Researcher: The target is a CutA homolog from Protostomia, and the binder is a 77-residue helical minibinder.

Target sequence: MADSTHWKFGLLMPIALSVTRRFLSTMASSSTYVAGTHSMAFVTAPSQEVAKKIAGGLVKNKLAACVNIIPNIVSVYEWKEEINEDPEVLMMIKTRTTRLEELTKFVKENHPYDVCEVISAPIAQGNKPYLDWISEIVPEKQ

Starting binder: QDDDLFSPNFQRIMTKMRPAVESMAASGQPVSIRKFSRHGEMFAERHGLPFDEAEFERELRAFVAHVRARARAEAQQ

Predicted structure:
Amino acid sequence: MADSTHWKFGLLMPIALSVTRRFLSTMASSSTYVAGTHSMAFVTAPSQEVAKKIAGGLVKNKLAACVNIIPNIVSVYEWKEEINEDPEVLMMIKTRTTRLEELTKFVKENHPYDVCEVISAPIAQGNKPYLDWISEIVPEKQ
Amino acid sequence: QDDDLFSPNFQRIMTKMRPAVESMAASGQPVSIRKFSRHGEMFAERHGLPFDEAEFERELRAFVAHVRARARAEAQQ
Repeated sequence: MADSTHWKFGLLMPIALSVTRRFLSTMASSSTYVAGTHSMAFVTAPSQEVAKKIAGGLVKNKLAACVNIIPNIVSVYEWKEEINEDPEVLMMIKTRTTRLEELTKFVKENHPYDVCEVISAPIAQGNKPYLDWISEIVPEKQ
Repeated sequence: QDDDLFSPNFQRIMTKMRPAVESMAASGQPVSIRKFSRHGEMFAERHGLPFDEAEFERELRAFVAHVRARARAEAQQ
């Protein structure tokens, strides 16, 4: 009986699995953003000075990759049956979704309002190099 | 001292907001009385403190004016 077939088949199977595993790993790391891996968060602040202080702390602590500070917004809301129009500043924050709890805690601890306005939405899609950069700057929660 | 000029309840409610209000007032920026009064009321409700809107807003206006006067006096040193 010739066992040469078993040797060839056995050797080819381990090599093929190794190559397939490397190919799949490379494709996963380079090809696709998973929707919701990153999030936008929005925080209002009473002044640009407050916004800059909070934004600087978020970036320094690697809780955000970038904070856009949008001056001269107007917050329109009803309070005590009157429409109010307040000048404020808006922070748009780009970060990992898994870091949102820590980000929110940091904002709450450093915000002048006891009930600060912190909301977020998942990022469904974006420019891959930019999304990858967010991942490089903001570590996963361990 | 500034703490002697304002009620203890006003000072408690202003605990987190005070640095921001002082910075804005001292730099000549507008300070929205309605906005800080709303947040002051929310603080008071969460912390079980009394809140009278008219009284709080009166003290807040006085506080802002006091900070502005102090900043002007210090600039003349």

What is the site like?

Modeller: It combines strands and loops, with aromatic target residues Y77, W79 and Y113 among acidic E82, D86, E88, D114 and E117. The binder meets it mainly through helices 1 and 2. All structures and binding outcomes here are computed, not measured.

Researcher: Taking the starting binder as the incumbent, does S32G improve complementarity with the target?

Modeller: Yes, predicted binding improves, and this mutant becomes the incumbent. Either loop residue only grazes target D86, so glycine's flexibility may act indirectly. Binder K16 gains a salt bridge to target D114, and binder R34 a hydrogen bond to target W79's backbone, though other polar contacts disappear.

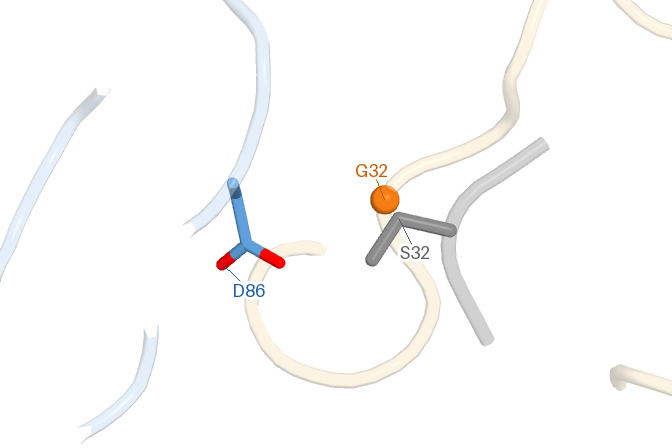
S32G near target D86, with the old side chain gray, the new orange and target residues blue. Here and below, any dashes link polar atoms that lie close in one sampled model; the discussion ignores those that don't recur across predictions.

Researcher: Is the M17R and F43W mutant predicted to be the better binder?

Modeller: No, predicted far worse. Position 17 still touches target P112, and 43 target D114, but binder K16 loses its salt bridge. Added charge or bulk may disturb this patch; neither replacement can be blamed individually.

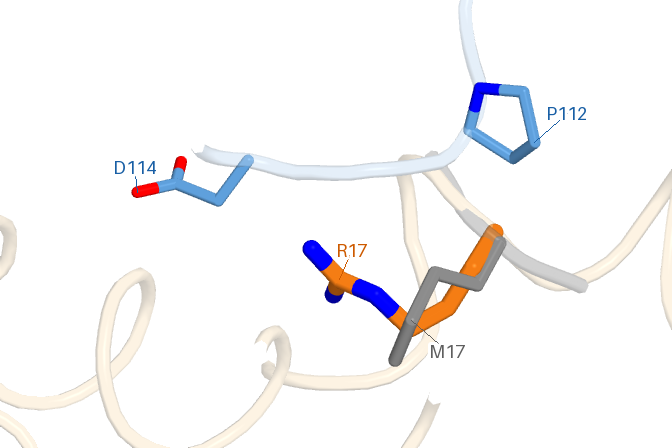
M17R with target P112 and D114.

Researcher: Is H39K harmful or helpful to the complex?

Modeller: Very harmful, by prediction. In helix 2, histidine lies against target Y113 and E117 and hydrogen-bonds to the latter. Lysine keeps only Y113, so in this setting its charge apparently goes unpaired.

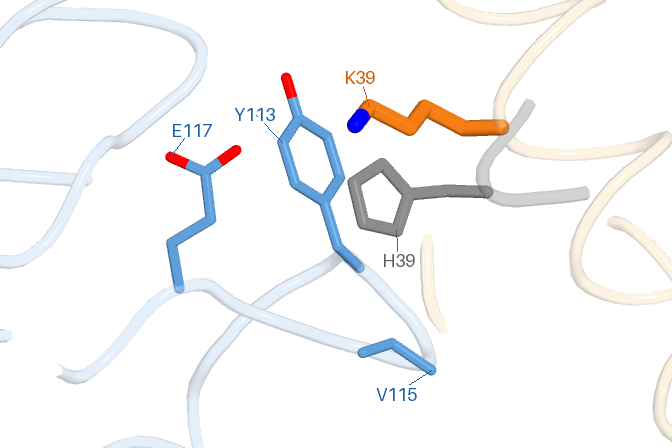
H39K with target Y113, V115 and E117.

Researcher: Is the interaction likely to be reinforced by R34P?

Modeller: No, likely badly undermined. This helix 2 arginine forms a salt bridge with target E82 and hydrogen bonds with target N84 and the W79 backbone. Proline merely touches N84, and binder S37 and E41 also let go of target W79.

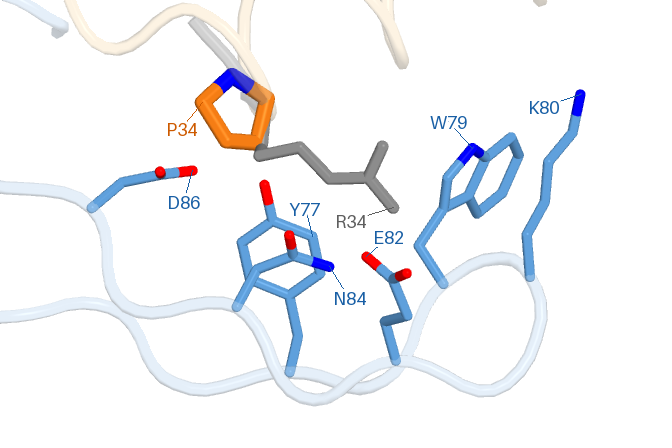
R34P with target W79, E82 and N84.

Researcher: What verdict would you give R34N?

Modeller: Unfavourable; predicted binding goes down, though less than with proline. Asparagine still touches target W79 and hydrogen-bonds to N84, but loses the E82 salt bridge and the W79 backbone bond. Arginine's reach and charge seem to matter.

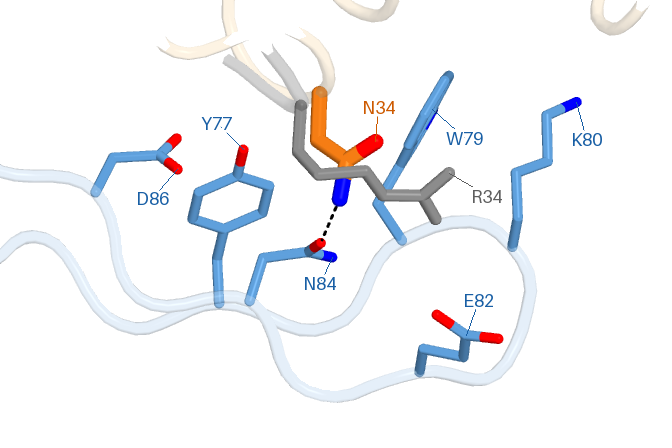
R34N with target W79, E82 and N84.

Researcher: Does R46G improve binding?

Modeller: No, it's predicted to be roughly neutral, and the incumbent stays. Glycine gives up arginine's salt bridge to target D114 and its contact with V115, which suggests they contribute little.

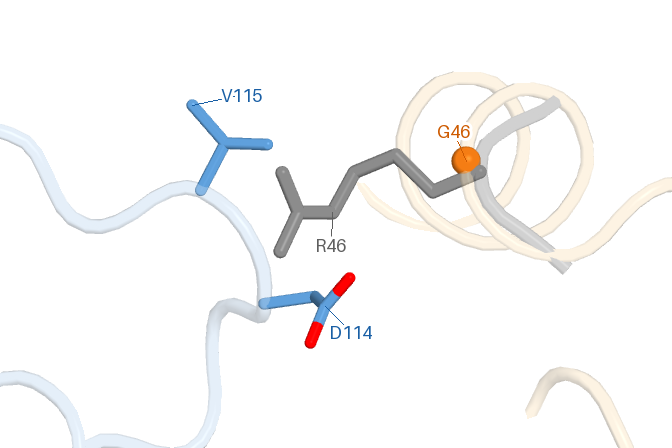
R46G with target D114 and V115.

Researcher: Does K35R improve complementarity at the interface?

Modeller: No, predicted binding worsens. Arginine preserves this helix 2 lysine's salt bridges to target E88 and E117, but loses contact with Y113 and the backbone hydrogen bonds with Y77 and D86. Charge alone seems insufficient; the slimmer lysine may fit better.

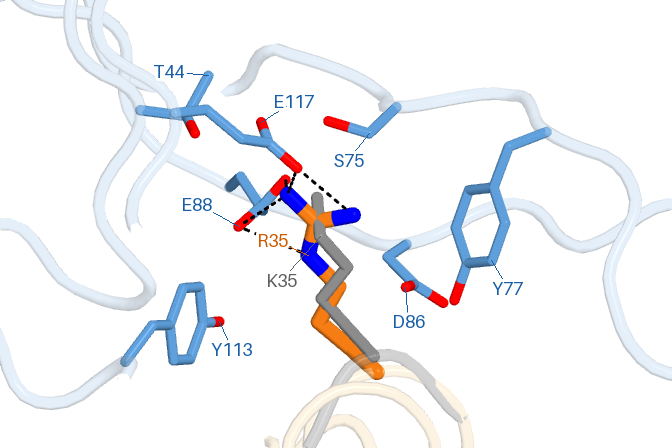
K35R with target Y77, D86, E88, Y113 and E117.

Researcher: Is the H39V mutant predicted to bind better?

Modeller: No, predicted far worse. Valine touches target Y113 but cannot hydrogen-bond to E117. Both replacements here have lost E117, so that link looks important.

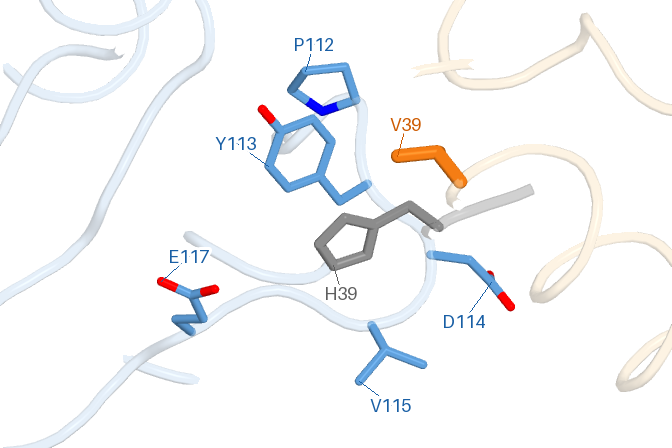
H39V with target Y113 and E117.

Researcher: Is K35Q with F36N harmful or helpful?

Modeller: Harmful, the prediction says. Glutamine hydrogen-bonds to target E88 and Y113, but lysine's salt bridges are gone. Phenylalanine rests against target P46 and Y113, whereas asparagine hardly reaches Y113. Either the lost charge or the lost nonpolar surface could be responsible.

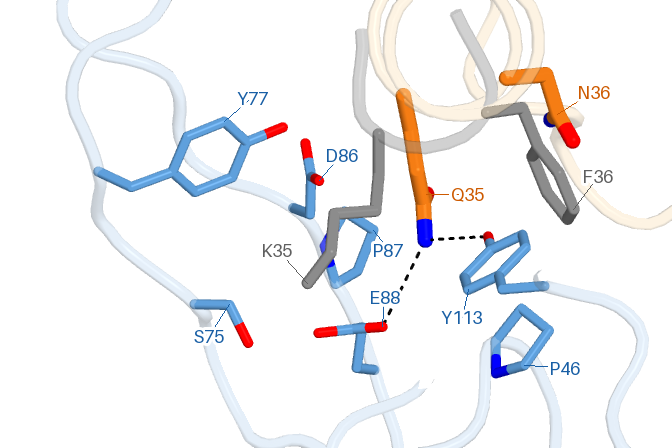
K35Q and F36N with target P46, E88 and Y113.

Researcher: Are K16H and G32Y together likely to reinforce the interaction?

Modeller: No, it is likely much weakened. In helix 1, histidine keeps target P112 but loses lysine's D114 salt bridge and its hydrogen bond to the K108 backbone. Tyrosine meets target P87, while nearby binder R34 loses hydrogen bonds. The two effects cannot be separated.

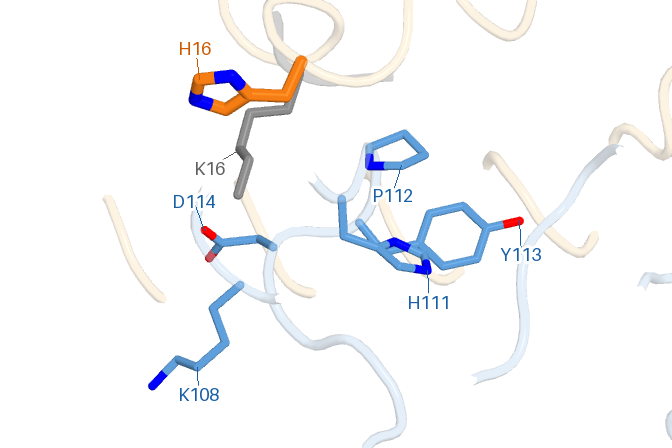
K16H with target K108, P112 and D114.

Researcher: What is your verdict on E53M?

Modeller: Unfavourable; computed binding drops. Both side chains touch target W79 and K80 from helix 3, so the direct contacts don't explain it. Some helix 2 contacts lapse, including binder H39 against target E117.

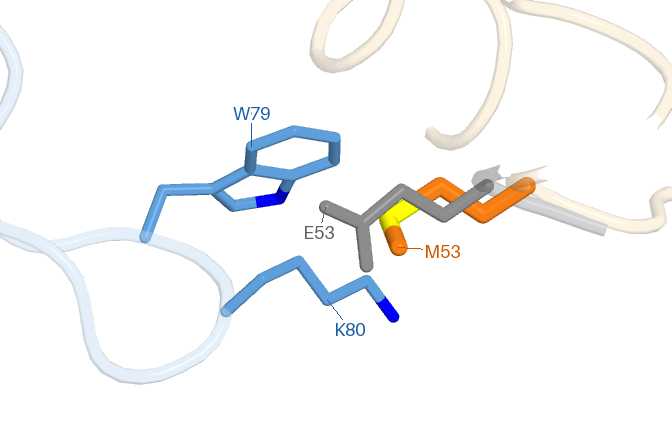
E53M with target W79 and K80.

Researcher: Does A20L with R46M improve binding?

Modeller: No, predicted binding is far worse. Leucine adds target P46 to alanine's P112 contact, and methionine only brushes target D114. The binder shifts, and its M24 leaves target P46 and S47. Since R46G is tolerated, crowding by leucine is plausible, though untested alone.

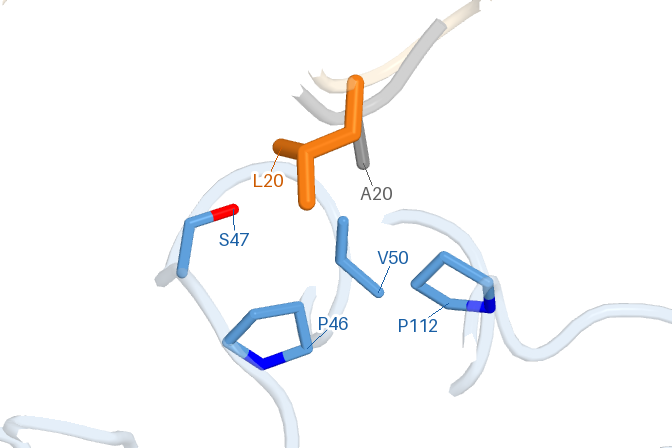
A20L with target P46, S47 and P112.

Researcher: Does R38F make the interface more complementary?

Modeller: Yes, predicted binding improves, making this the incumbent. Phenylalanine keeps arginine's contacts with target Y77 and W79 while giving up a salt bridge to E117. A flat, nonpolar ring probably suits these aromatic neighbours well enough to outweigh that loss.

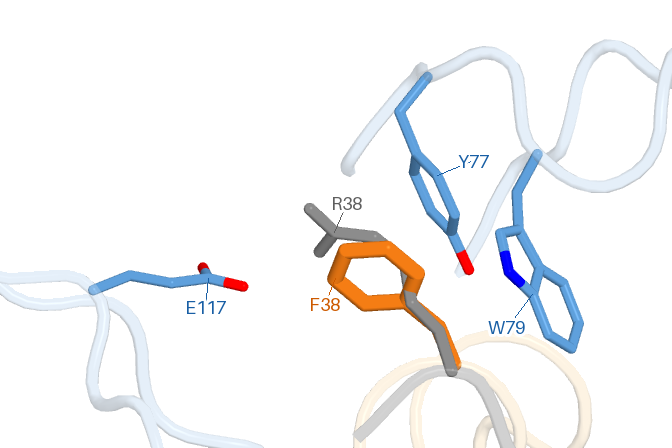
R38F with target Y77, W79 and E117.

Researcher: Is the K35L mutant predicted to be the better binder?

Modeller: No, predicted worse. Leucine touches target D86, E88 and Y113, but loses Y77 and the salt bridges, and binder H39 parts from target E117. A nonpolar side chain seems ill-suited among these acids.

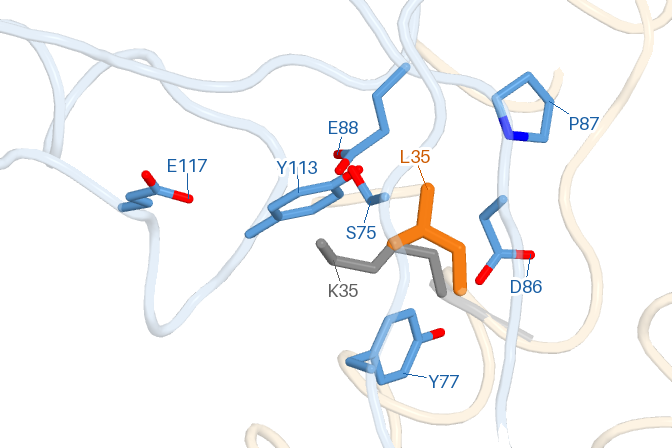
K35L with target D86, E88, Y113 and E117.

Researcher: Is R34M together with K35L harmful or helpful?

Modeller: Severely harmful in the prediction. Leucine again lacks the salt bridges, and methionine touches only target W79, abandoning E82 and N84. The drop exceeds that of K35L alone, suggesting that removing arginine carries its own cost.

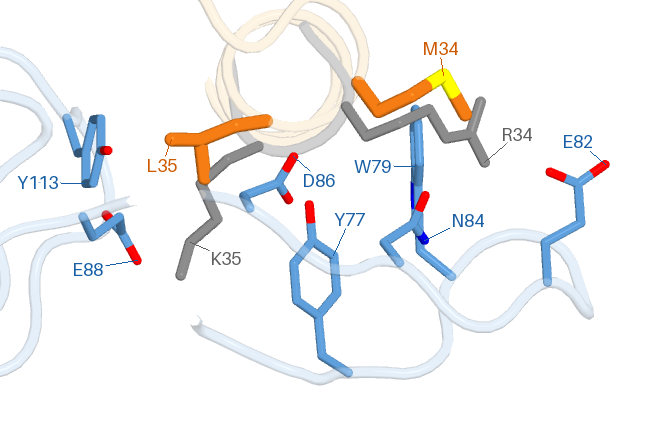
R34M and K35L with target W79, E82, N84 and E88.

Researcher: Is the interaction likely to be reinforced by H39K with M42Q?

Modeller: Yes, likely reinforced, and both enter the incumbent. Lysine keeps target Y113, replaces histidine's hydrogen bond to E117 with a salt bridge, and hydrogen-bonds to the V115 backbone. Glutamine touches target V115, as methionine does. The earlier H39K mutant misses E117, so context seems decisive: R38F may have freed that acid, or M42Q may help lysine settle. Neither replacement earns the credit alone.

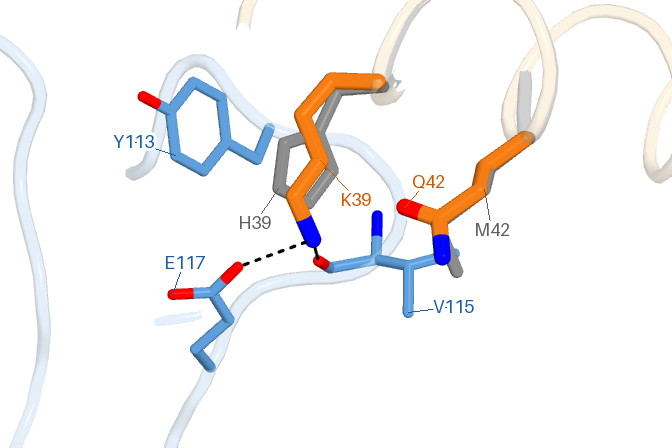
H39K and M42Q with target Y113, V115 and E117.

Researcher: What verdict does F51W get?

Modeller: Unfavourable; expected binding goes down. The loop phenylalanine leans on target W79, while tryptophan finds no lasting contact, perhaps because it is too large. Binder R34 also loses its bond to target W79's backbone.

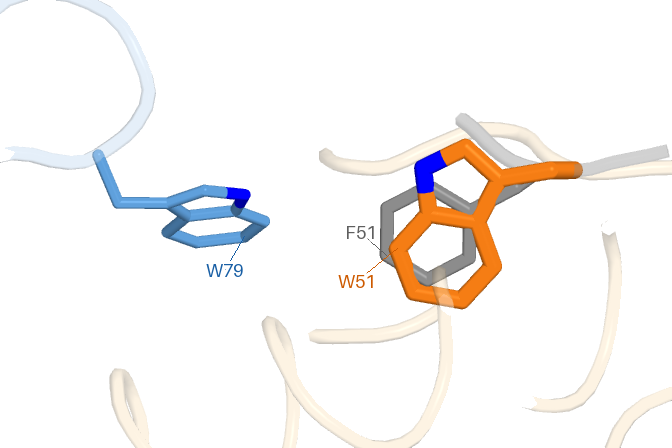
F51W with target W79.

Researcher: Does F38Y improve binding?

Modeller: No, it's computed to be about neutral, so phenylalanine stays. Both rings lie against target Y77 and W79, and the hydroxyl adds no evident bond.

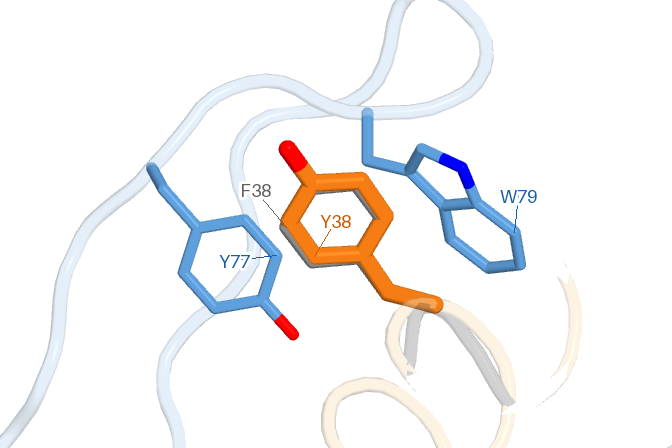
F38Y with target Y77 and W79.

Researcher: Which design comes out best overall?

Modeller: The one carrying S32G, R38F, H39K and M42Q, which is predicted to bind far better than the start, with a confidently modelled interface.

Final binder: QDDDLFSPNFQRIMTKMRPAVESMAASGQPVGIRKFSFKGEQFAERHGLPFDEAEFERELRAFVAHVRARARAEAQQ

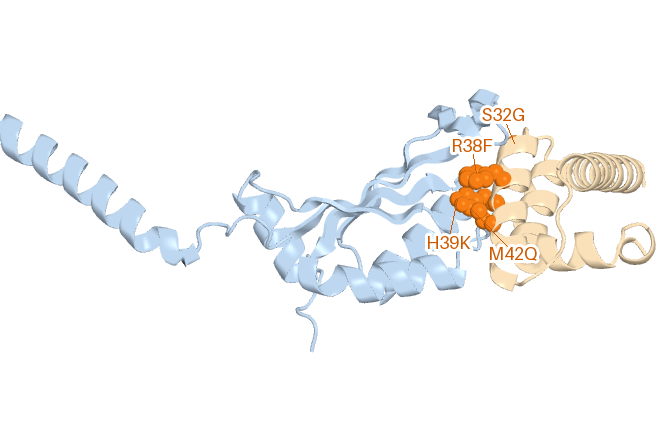
The final complex, target pale blue and binder pale orange, with side chains that differ from the start as orange spheres.

Researcher: So what does this target want from a binder?

Modeller: The predictions favor a helix 2 that places positive charges at the acids and a ring at the aromatics. That means binder R34 reaching target E82 and N84, binder K35 between target E88 and E117, and phenylalanine or tyrosine at 38 against target Y77 and W79. Position 39 needs a polar link to target E117, from histidine or, alongside F38 and Q42, lysine. Glycine is preferred at 32, and F51 and E53 are best retained beside target W79.

With less certainty, since they change only in pairs, the predictions favor keeping binder K16 for target D114, F36 for target P46 and Y113, and a small residue at 20. Binder R46 looks dispensable. They argue against removing the charges at 34 and 35, enlarging 51, or assuming that a similar side chain, such as arginine for lysine at 35, will fit equally well.